Q: The target is the HTH-type transcriptional regulator CueR from Bacillus subtilis: MVGRDIDGAETYRISELAALAGVTKRTVDYYTNLGLLTPARSCSNYRYYDENALKRLIFIVDCKKQRLALSDIKDRLENQFPSSAKLDDEIGNLALEIDHMNQNISGILHRFERLKPEDRDKLKSKLPPEKLAVFQSFMLLLS

The starting binder is an antibody Fv, its heavy (HC) and light (LC) chains each numbered sequentially: VH: QVQLVQSGAEVKKPGASVKVSCKAFGYTFTKDTIHWVRQAPGQGLEWVGWILPSSGITNYAQKFQGRVTMTRDTSISTAYMELSRLRSDDTAVYYCARVSLDIMAMEIWGQGTMVTVSS VL: DIQMTQSPSSVSASVGDRVTIACRASESIDDALNWYQQRPGKAPQLLIYAADNLESGVPSRFSGSGSGTDFTLTINSLQPEDFATYYCQQYLSLPWTFGGGTKLEIK

The two are predicted to dock like this:
């Protein structure tokens, strides 16, 4: 049986996942049916789980050892392993903040370009080099 | 062919930490796990935990949670177990062993590393 | 945790004898049981996996049986290299646990 998916990531059969976490296959099925675990897609009739599912299952087992209720476990899972929808919202918010920053920078550049050369030099003498370094680092991240 | 070779014996004071290495020869780190088992002098075997070297995922016995850290360096095919805040009852031979997920048994064992904790 | 109890703790026997070692789990572990042999000063070695499957390279004089809570390792026609300590080990749940061991000594 295939031990990895199409792009080479490690995958686990239900029995392997259960053994690694020290639970039964029935327990893995139970958490899957509750939506706490999500099987990986594959070309076979057999259900497979990826490394994210393994991490989630280990986390669930640890929470059960602490005697947490399932509702508490679900909340903790979403904090530890945020959904893609929450991530998309956070990416969208960051993109909006970058857009606002870009507009501000454009305005500052326009004002700087309109200054006479001697006034530009005066302004440059007031800019600390460490602020330029922060800006350069940010531009590297975006490239 | 497949062999696990561990680092040499260690003598430590209570409160110190020890890091034992386990170098794999003759196989590439895959979804097989490296387990750590210890044996106090004249005593039986005690499971400490496992690491999945391909991803770094770990699972520890609750007795050791908070004191043990298992890591690996895939570039040199080496797994590590670090035990902190040592006490005299941590004196033991520490073994690493490879477990294949096909049979869930420790088929290949390292030679063991004696860790002695004494004042 | 699942407790594993081995009996006897030690056995004296002669070359050629048949020896039986028992292992009991505190709760059902189905067939999730391994047997290991440990010679003095050496690391353990796998003998039997999943209750009754002989590991590659292990002599056929070794056999395992049982399921649920009661398991047996049998050694037919003891050889000099068989004098060692034997451990059972369950892998149904974490932590994995071992029996206390059975030391097989030459008479």
């Amino acid at each position: 049986m295939v031990g990895r998916d199409i792009d080479g990531a490690e995958t686990y059969r239900i029995s392997e996942l259960a053994a690694l976490a020290g639970v039964t296959k029935r327990t893995v099925d139970y958490y899957t049916n509750l939506g706490l675990l999500t099987p990986a897609r594959s070309c076979s009739n057999y259900r497979y789980y990826d490394e994210n599912a393994l991490k989630r299952l280990i986390f669930i087992v640890d929470c059960k050892k602490q005697r947490l209720a399932l509702s508490d476990i679900k909340d903790r899972l979403e904090n530890q392993f945020p959904s893609s929808a929450k991530l998309d919202d956070e990416i969208g918010n960051l993109a909006l903040e970058i857009d606002h920053m870009n507009q501000n920078i454009s305005g500052i550049l326009h004002r700087f370009e309109r200054l006479k050369p001697e006034d530009r030099d005066k302004l440059k003498s007031k800019l600390p080099p460490e602020k330029l370094a922060v800006f350069q680092s940010f531009m590297l991240l975006l490239s | 062919q497949v062999q696990l070779v561990q680092s040499g014996a260690e003598v430590k004071k209570p409160g110190a930490s020890v890091k034992v290495s386990c170098k794999a020869f003759g196989y590439t780190f895959t979804k097989d796990t490296i387990h750590w088992v210890r044996q106090a002098p004249g005593q039986g075997l005690e499971w400490v935990g496992w690491i999945l070297p391909s991803s770094g995922i770990t699972n520890y016995a609750q007795k050791f949670q908070g004191r043990v850290t298992m890591t690996r360096d895939t570039s040199i095919s080496t797994a590590y177990m670090e035990l902190s805040r040592l006490r005299s009852d941590d004196t033991a031979v520490y073994y690493c062993a490879r477990v294949s997920l096909d049979i869930m048994a420790m088929e290949i064992w390292g030679q063991g590393t004696m860790v002695t904790v004494s004042s | 945790d699942i407790q594993m109890t081995q009996s006897p703790s030690s056995v004296s026997a002669s070359v050629g004898d048949r020896v039986t070692i028992a292992c009991r789990a505190s709760e059902s572990i189905d067939d999730a049981l391994n047997w290991y042999q440990q010679r003095p000063g050496k690391a353990p070695q796998l003998l039997i996996y999943a209750a009754d499957n002989l590991e590659s390279g292990v002599p056929s004089r070794f056999s395992g049986s049982g399921s649920g809570t009661d398991f047996t390792l049998t050694i037919n026609s003891l050889q000099p290299e068989d004098f060692a300590t034997y451990y059972c080990q369950q892998y149904l749940s974490l932590p994995w646990t071992f029996g206390g061991g059975t030391k097989l000594e030459i008479k």

A: Every structure and binding effect discussed here is computed rather than measured.

Q: HC M104, in CDR-H3, rests against target A19. Should I prioritize HC M104R?

A: No, predicted binding falls, and the model finds no convincing placement for the variant. Methionine likely suits the small, nonpolar alanine, which offers nothing to balance arginine's charge.

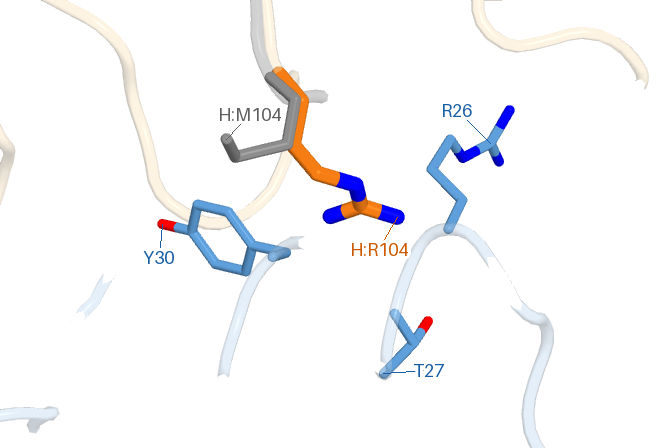
HC M104R with target R26, T27 and Y30, the old binder overlaid on the new pose (old side chain gray, new orange, target residues blue). Here and below, any dashes link polar atoms that lie close in one sampled model; the description keeps to bonds found in a majority of the models.

Q: HC S55, in CDR-H2, grazes target E51. Does HC S55H bind better or worse than the starting design?

A: Worse; predicted binding drops. The pose is uncertain, so it is only an inference that a histidine ring needs more room than this spot allows.

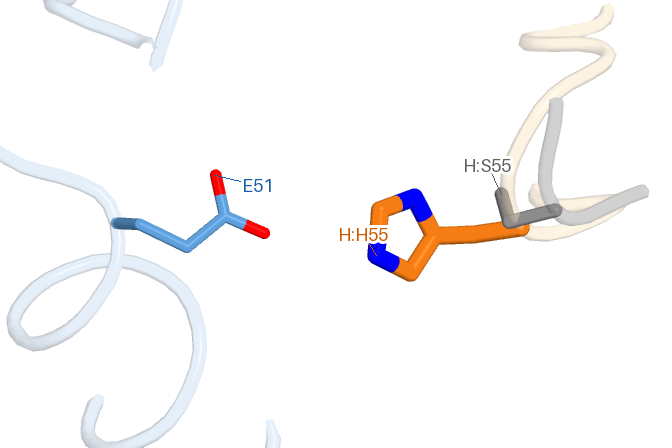
HC S55H with target E51, the old binder overlaid on the new pose.

Q: HC T33, in CDR-H1, just reaches target L20. Would HC T33L be preferred?

A: No, the starting design is expected to bind better. No reliable pose emerges. Although leucine matches the target's nonpolar L20, its extra length may crowd the site.

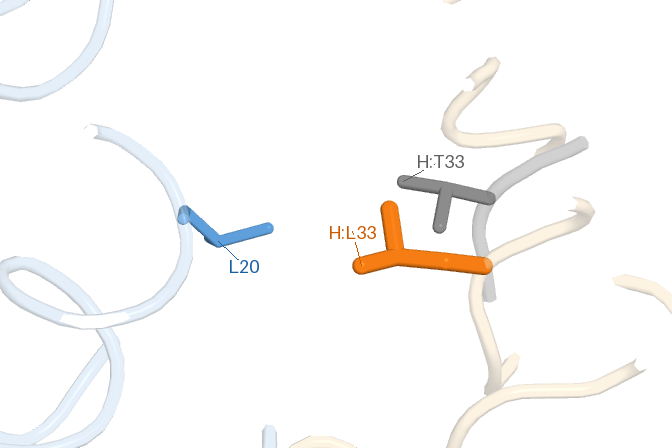
HC T33L with target L20.

Q: LC L92, in CDR-L3, brushes target G22 and V23. Would LC L92W be a stronger or weaker candidate?

A: Neither; it seems equivalent in the predictions. Its placement is too uncertain to show what the tryptophan does, and the leucine stays.

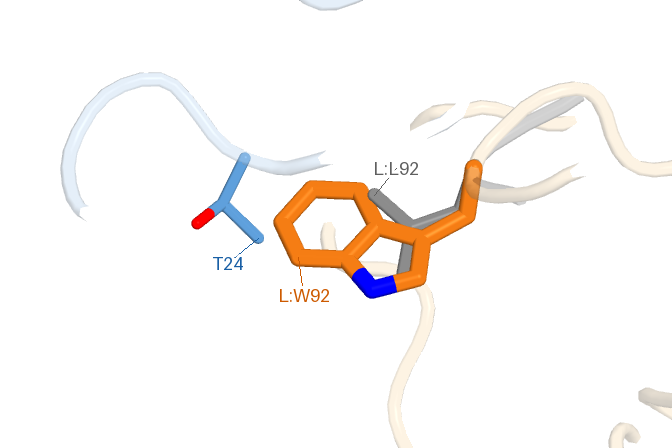
LC L92W with target T24.

Q: Its neighbor LC S93 lightly touches target G22. Is LC S93G better, worse or a tie?

A: A predicted tie, so the starting design stands. Glycine keeps the same faint contact, suggesting that the serine hydroxyl contributes little.

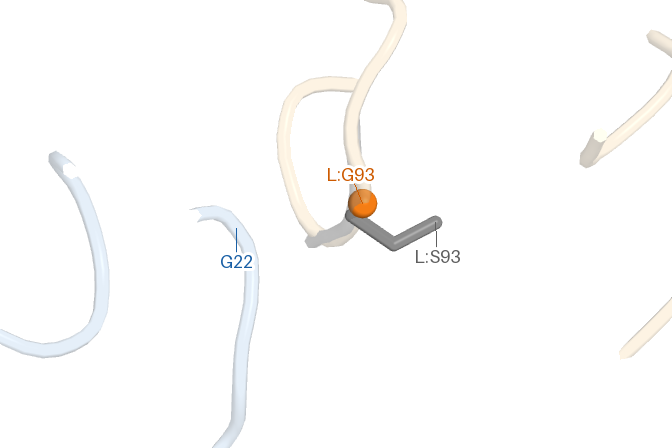
LC S93G with target G22.

Q: HC F29, in CDR-H1, has no lasting contact with the target. What is the net effect of HC F29S?

A: A net gain in predicted binding, making this the best design so far. Serine doesn't engage the target either, but HC T30 gains a hydrogen bond to target E10, and HC K31 packs against target E16. The acidic HC D102 also no longer sits close to that E16. Removing the bulky ring may let the loop settle into a more favorable position.

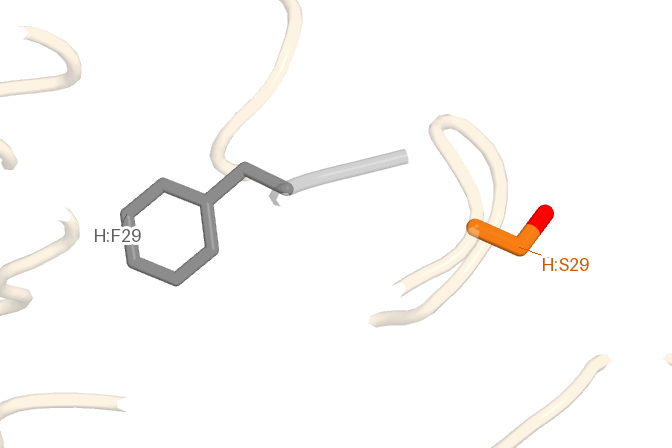
HC F29S, the old binder overlaid on the new pose, with no target residue close enough to draw.

Q: With HC F29S carried forward, HC L52 in CDR-H2 skims target Y12 and L54. Should I prioritize HC L52W?

A: No, predicted binding falls sharply, and no dependable pose is found. A light contact need not mean spare room, and the rigid indole probably doesn't fit here.

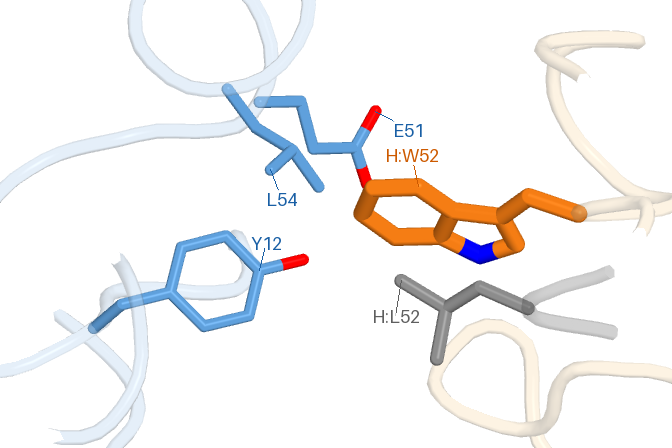
HC L52W with target Y12, E51 and L54.

Q: HC I57, in the same loop, lies against target E51, L54 and K55. Does HC I57W bind better or worse?

A: Much worse; modelled binding drops steeply, with no trustworthy pose. Isoleucine likely fits this helical surface closely, covering the leucine and the carbon portions of the charged side chains, whereas tryptophan may push the surfaces apart.

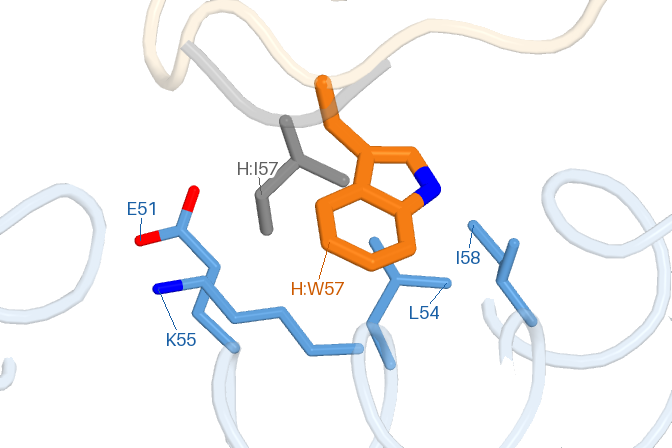
HC I57W with target E51, L54, K55 and I58.

Q: Back at HC T33, which grazes target L20, would HC T33A be preferred over the best design so far?

A: No; neither is predicted to bind better, so threonine stays. Alanine loses that touch, while HC L52, S55 and L101 gain packing against target L20, E51 and Y12, respectively. However, HC T30 loses its hydrogen bond to target E10, and HC K31 its packing against target E16. The changes plausibly cancel.

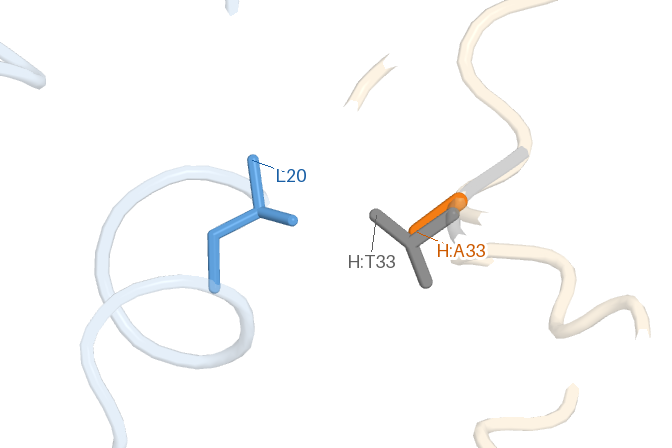
HC T33A with target L20.

Q: HC T58, in CDR-H2, has a glancing contact with target I58. Would HC T58V be stronger or weaker?

A: Neither; it is computed to be about equivalent and isn't kept. The contact remains slight, and HC L101 gains packing against target Y12. Valine has nearly threonine's shape, so the hydroxyl appears dispensable.

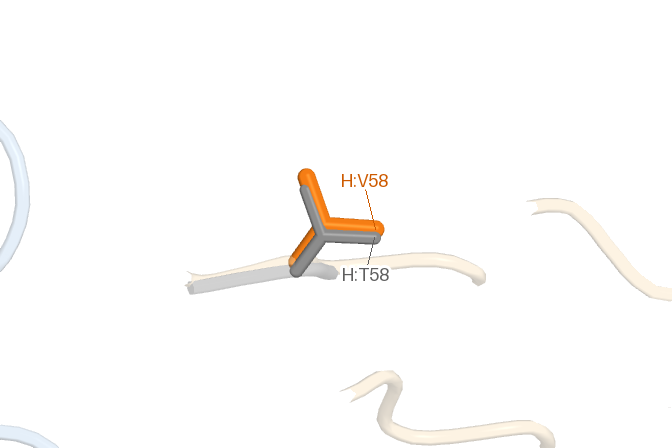
HC T58V, with no target residue close enough to draw.

Q: HC L101, in CDR-H3, sits against target E16 and L20. How would you tag HC L101W: better, worse or tie?

A: Worse, by a wide predicted margin. The variant cannot be placed with confidence. Leucine probably already fills the space against this helix, leaving too little for a double ring.

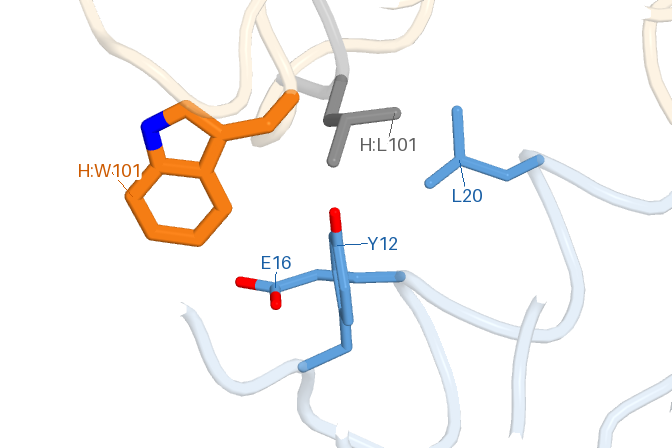
HC L101W with target Y12, E16 and L20.

Q: HC T30, in CDR-H1, hydrogen-bonds to target E10. What is the net effect of HC T30E?

A: A net loss in predicted binding. The glutamate packs against target R4 and forms a salt bridge with it, but lies near the like-charged target E10. Elsewhere, HC S55 and T74 gain packing against target E51 and R4, respectively, while LC L94 loses its packing against target G22. Trading a hydrogen bond for repulsion likely outweighs the gains.

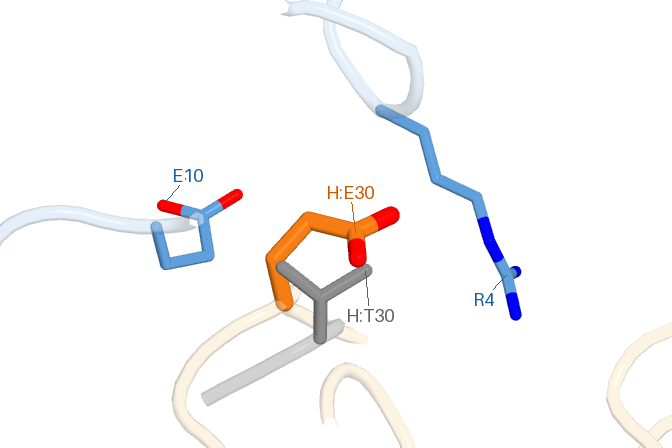
HC T30E with target R4 and E10.

Q: Should I prioritize HC T30W, replacing that same partner of target E10?

A: No, computed binding falls. Tryptophan spreads over target G3, E10, T11 and Y12, and HC T28 and P53 reach target M1. But HC K31 loses its hydrogen bond to the target T11 backbone and its packing against Y12, and ends up near the positive target R13. The ring seems to gain contact at its neighbor's expense.

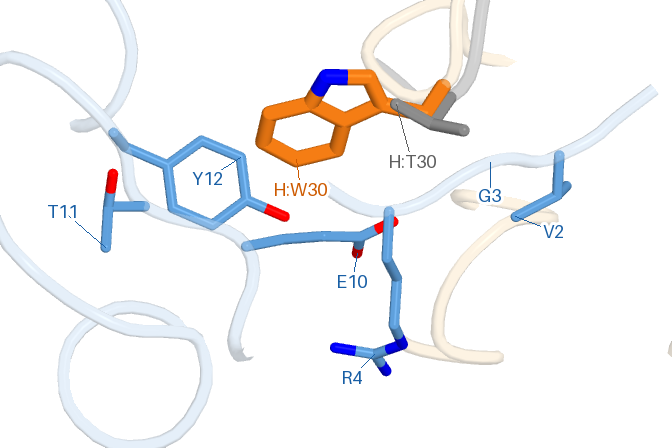
HC T30W with target V2, G3, R4, E10, T11 and Y12.

Q: HC S100, in CDR-H3, makes no consistent target contact. Does HC S100R bind better or worse?

A: Better; predicted binding improves, and HC F29S/S100R becomes the best design so far. Arginine makes no consistent contact either, so the contacts don't explain the gain. An effect on loop shape or overall charge is possible.

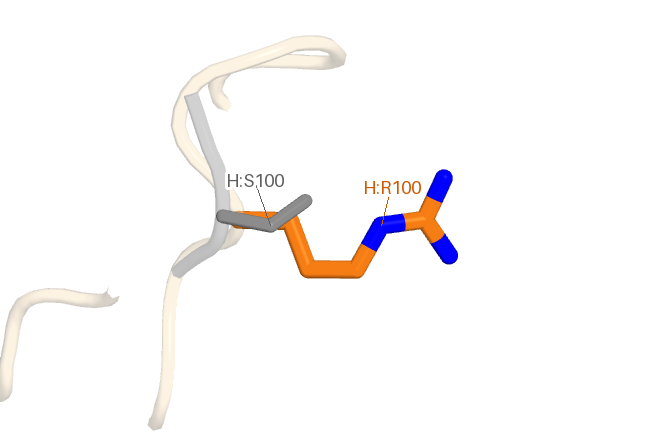
HC S100R, with no target residue close enough to draw.

Q: In that design, HC T33 still just reaches target L20. Would HC T33V be preferred?

A: Yes, it is predicted to bind slightly better and is carried forward. Valine touches target L20 only lightly too, and HC N59 loses its packing against target I58, so the contacts offer no clear reason. Given the earlier tie with alanine and loss with leucine, a nonpolar side chain of threonine's size may suit this spot.

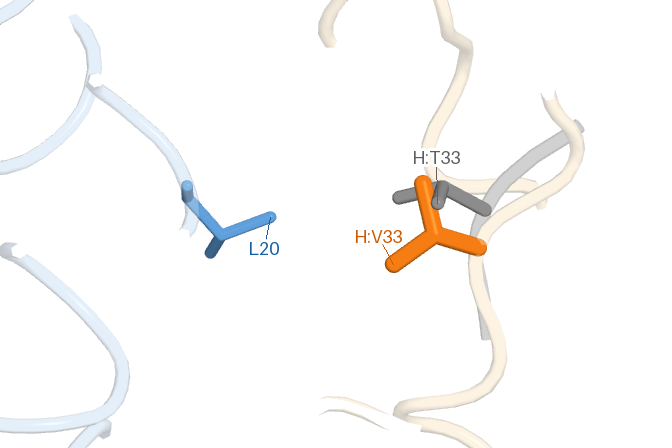
HC T33V with target L20.

Q: HC T58 still brushes target I58. Would HC T58L be a stronger or weaker candidate?

A: Weaker, the predictions suggest. Leucine's contact is just as slight, and although HC K31 gains packing and a salt bridge with target E10, the contacts leave the loss unexplained. Threonine and valine both branch next to the backbone, a shape this position may prefer.

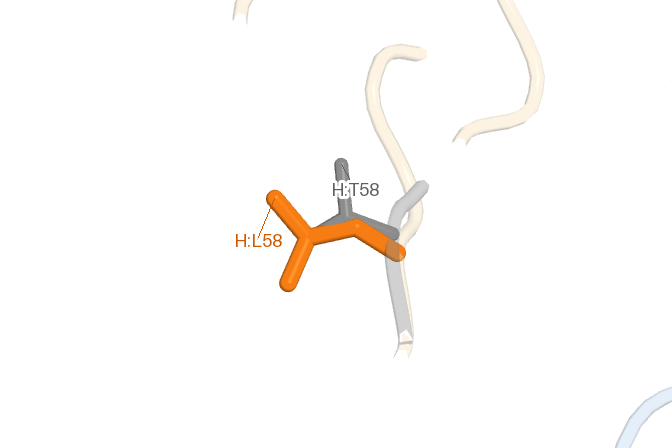
HC T58L, with no target residue close enough to draw.

Q: HC S55 lightly touches target E51. Is HC S55R better, worse or a tie?

A: Far worse in the predictions, even though arginine forms a salt bridge with target E51. HC T30 also gains a hydrogen bond to target R4, and both HC T30 and K31 pack against target E10. These contacts don't account for the drop. Since histidine also fared worse, the loop may need a small residue here.

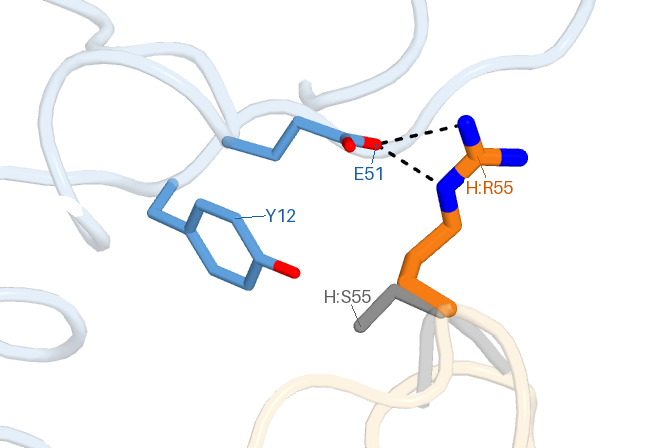
HC S55R with target Y12 and E51.

Q: LC E55, in CDR-L2, has no stable contact with the target. What is the net effect of LC E55A?

A: Essentially no net effect on predicted binding, so it isn't kept. Alanine doesn't engage the target either, and the charge here probably matters little.

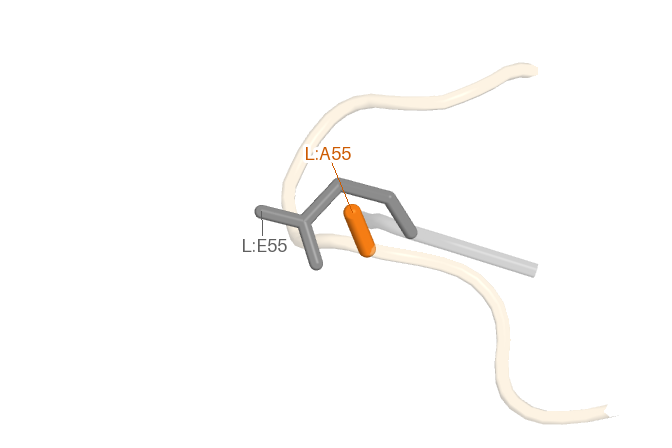
LC E55A, with no target residue close enough to draw.

Q: Which design comes out best overall?

A: HC F29S/T33V/S100R, which is predicted to bind far better than the starting design, with moderate confidence in its modelled interface. Its sequence is: VH: QVQLVQSGAEVKKPGASVKVSCKAFGYTSTKDVIHWVRQAPGQGLEWVGWILPSSGITNYAQKFQGRVTMTRDTSISTAYMELSRLRSDDTAVYYCARVRLDIMAMEIWGQGTMVTVSS VL: DIQMTQSPSSVSASVGDRVTIACRASESIDDALNWYQQRPGKAPQLLIYAADNLESGVPSRFSGSGSGTDFTLTINSLQPEDFATYYCQQYLSLPWTFGGGTKLEIK

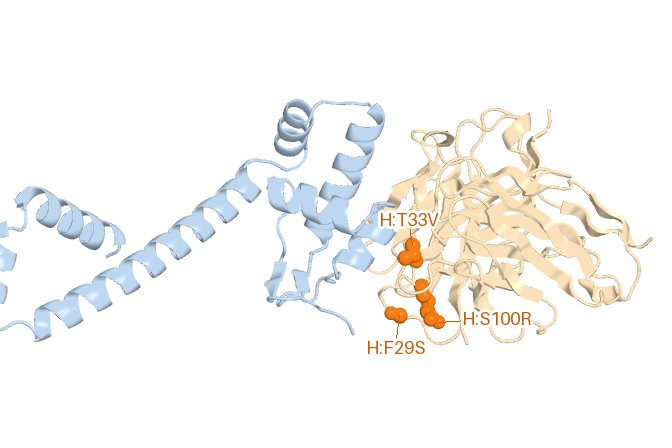
The final complex, with the target pale blue, the binder pale orange and side chains that differ from the start as orange spheres.

Q: What does this target want from a binder?

A: The predictions favor closely fitted nonpolar side chains against its helices. HC W50, L52 and L101 gather around target L20, with HC W50 also hydrogen-bonding to that residue's backbone and packing against target I58. HC I57 covers target E51, L54 and K55, HC M104 meets target A19, and LC L94 lies against target A21 and G22.

Beside that patch, they favor polar partners: a small hydrogen-bonding residue at HC 30 for target E10, and lysine at HC 31, which forms a salt bridge with target E16, packs against Y12 and hydrogen-bonds to the T11 backbone. The predicted improvements come from positions with little or no direct contact: serine at HC 29, arginine at HC 100 and, slightly, valine at HC 33.

The predictions disfavor tryptophan at HC 52, 57 and 101, glutamate or tryptophan at HC 30, leucine at HC 33 or 58, histidine or arginine at HC 55, and arginine at HC 104. A new salt bridge or a broader contact is not enough on its own to improve predicted binding here.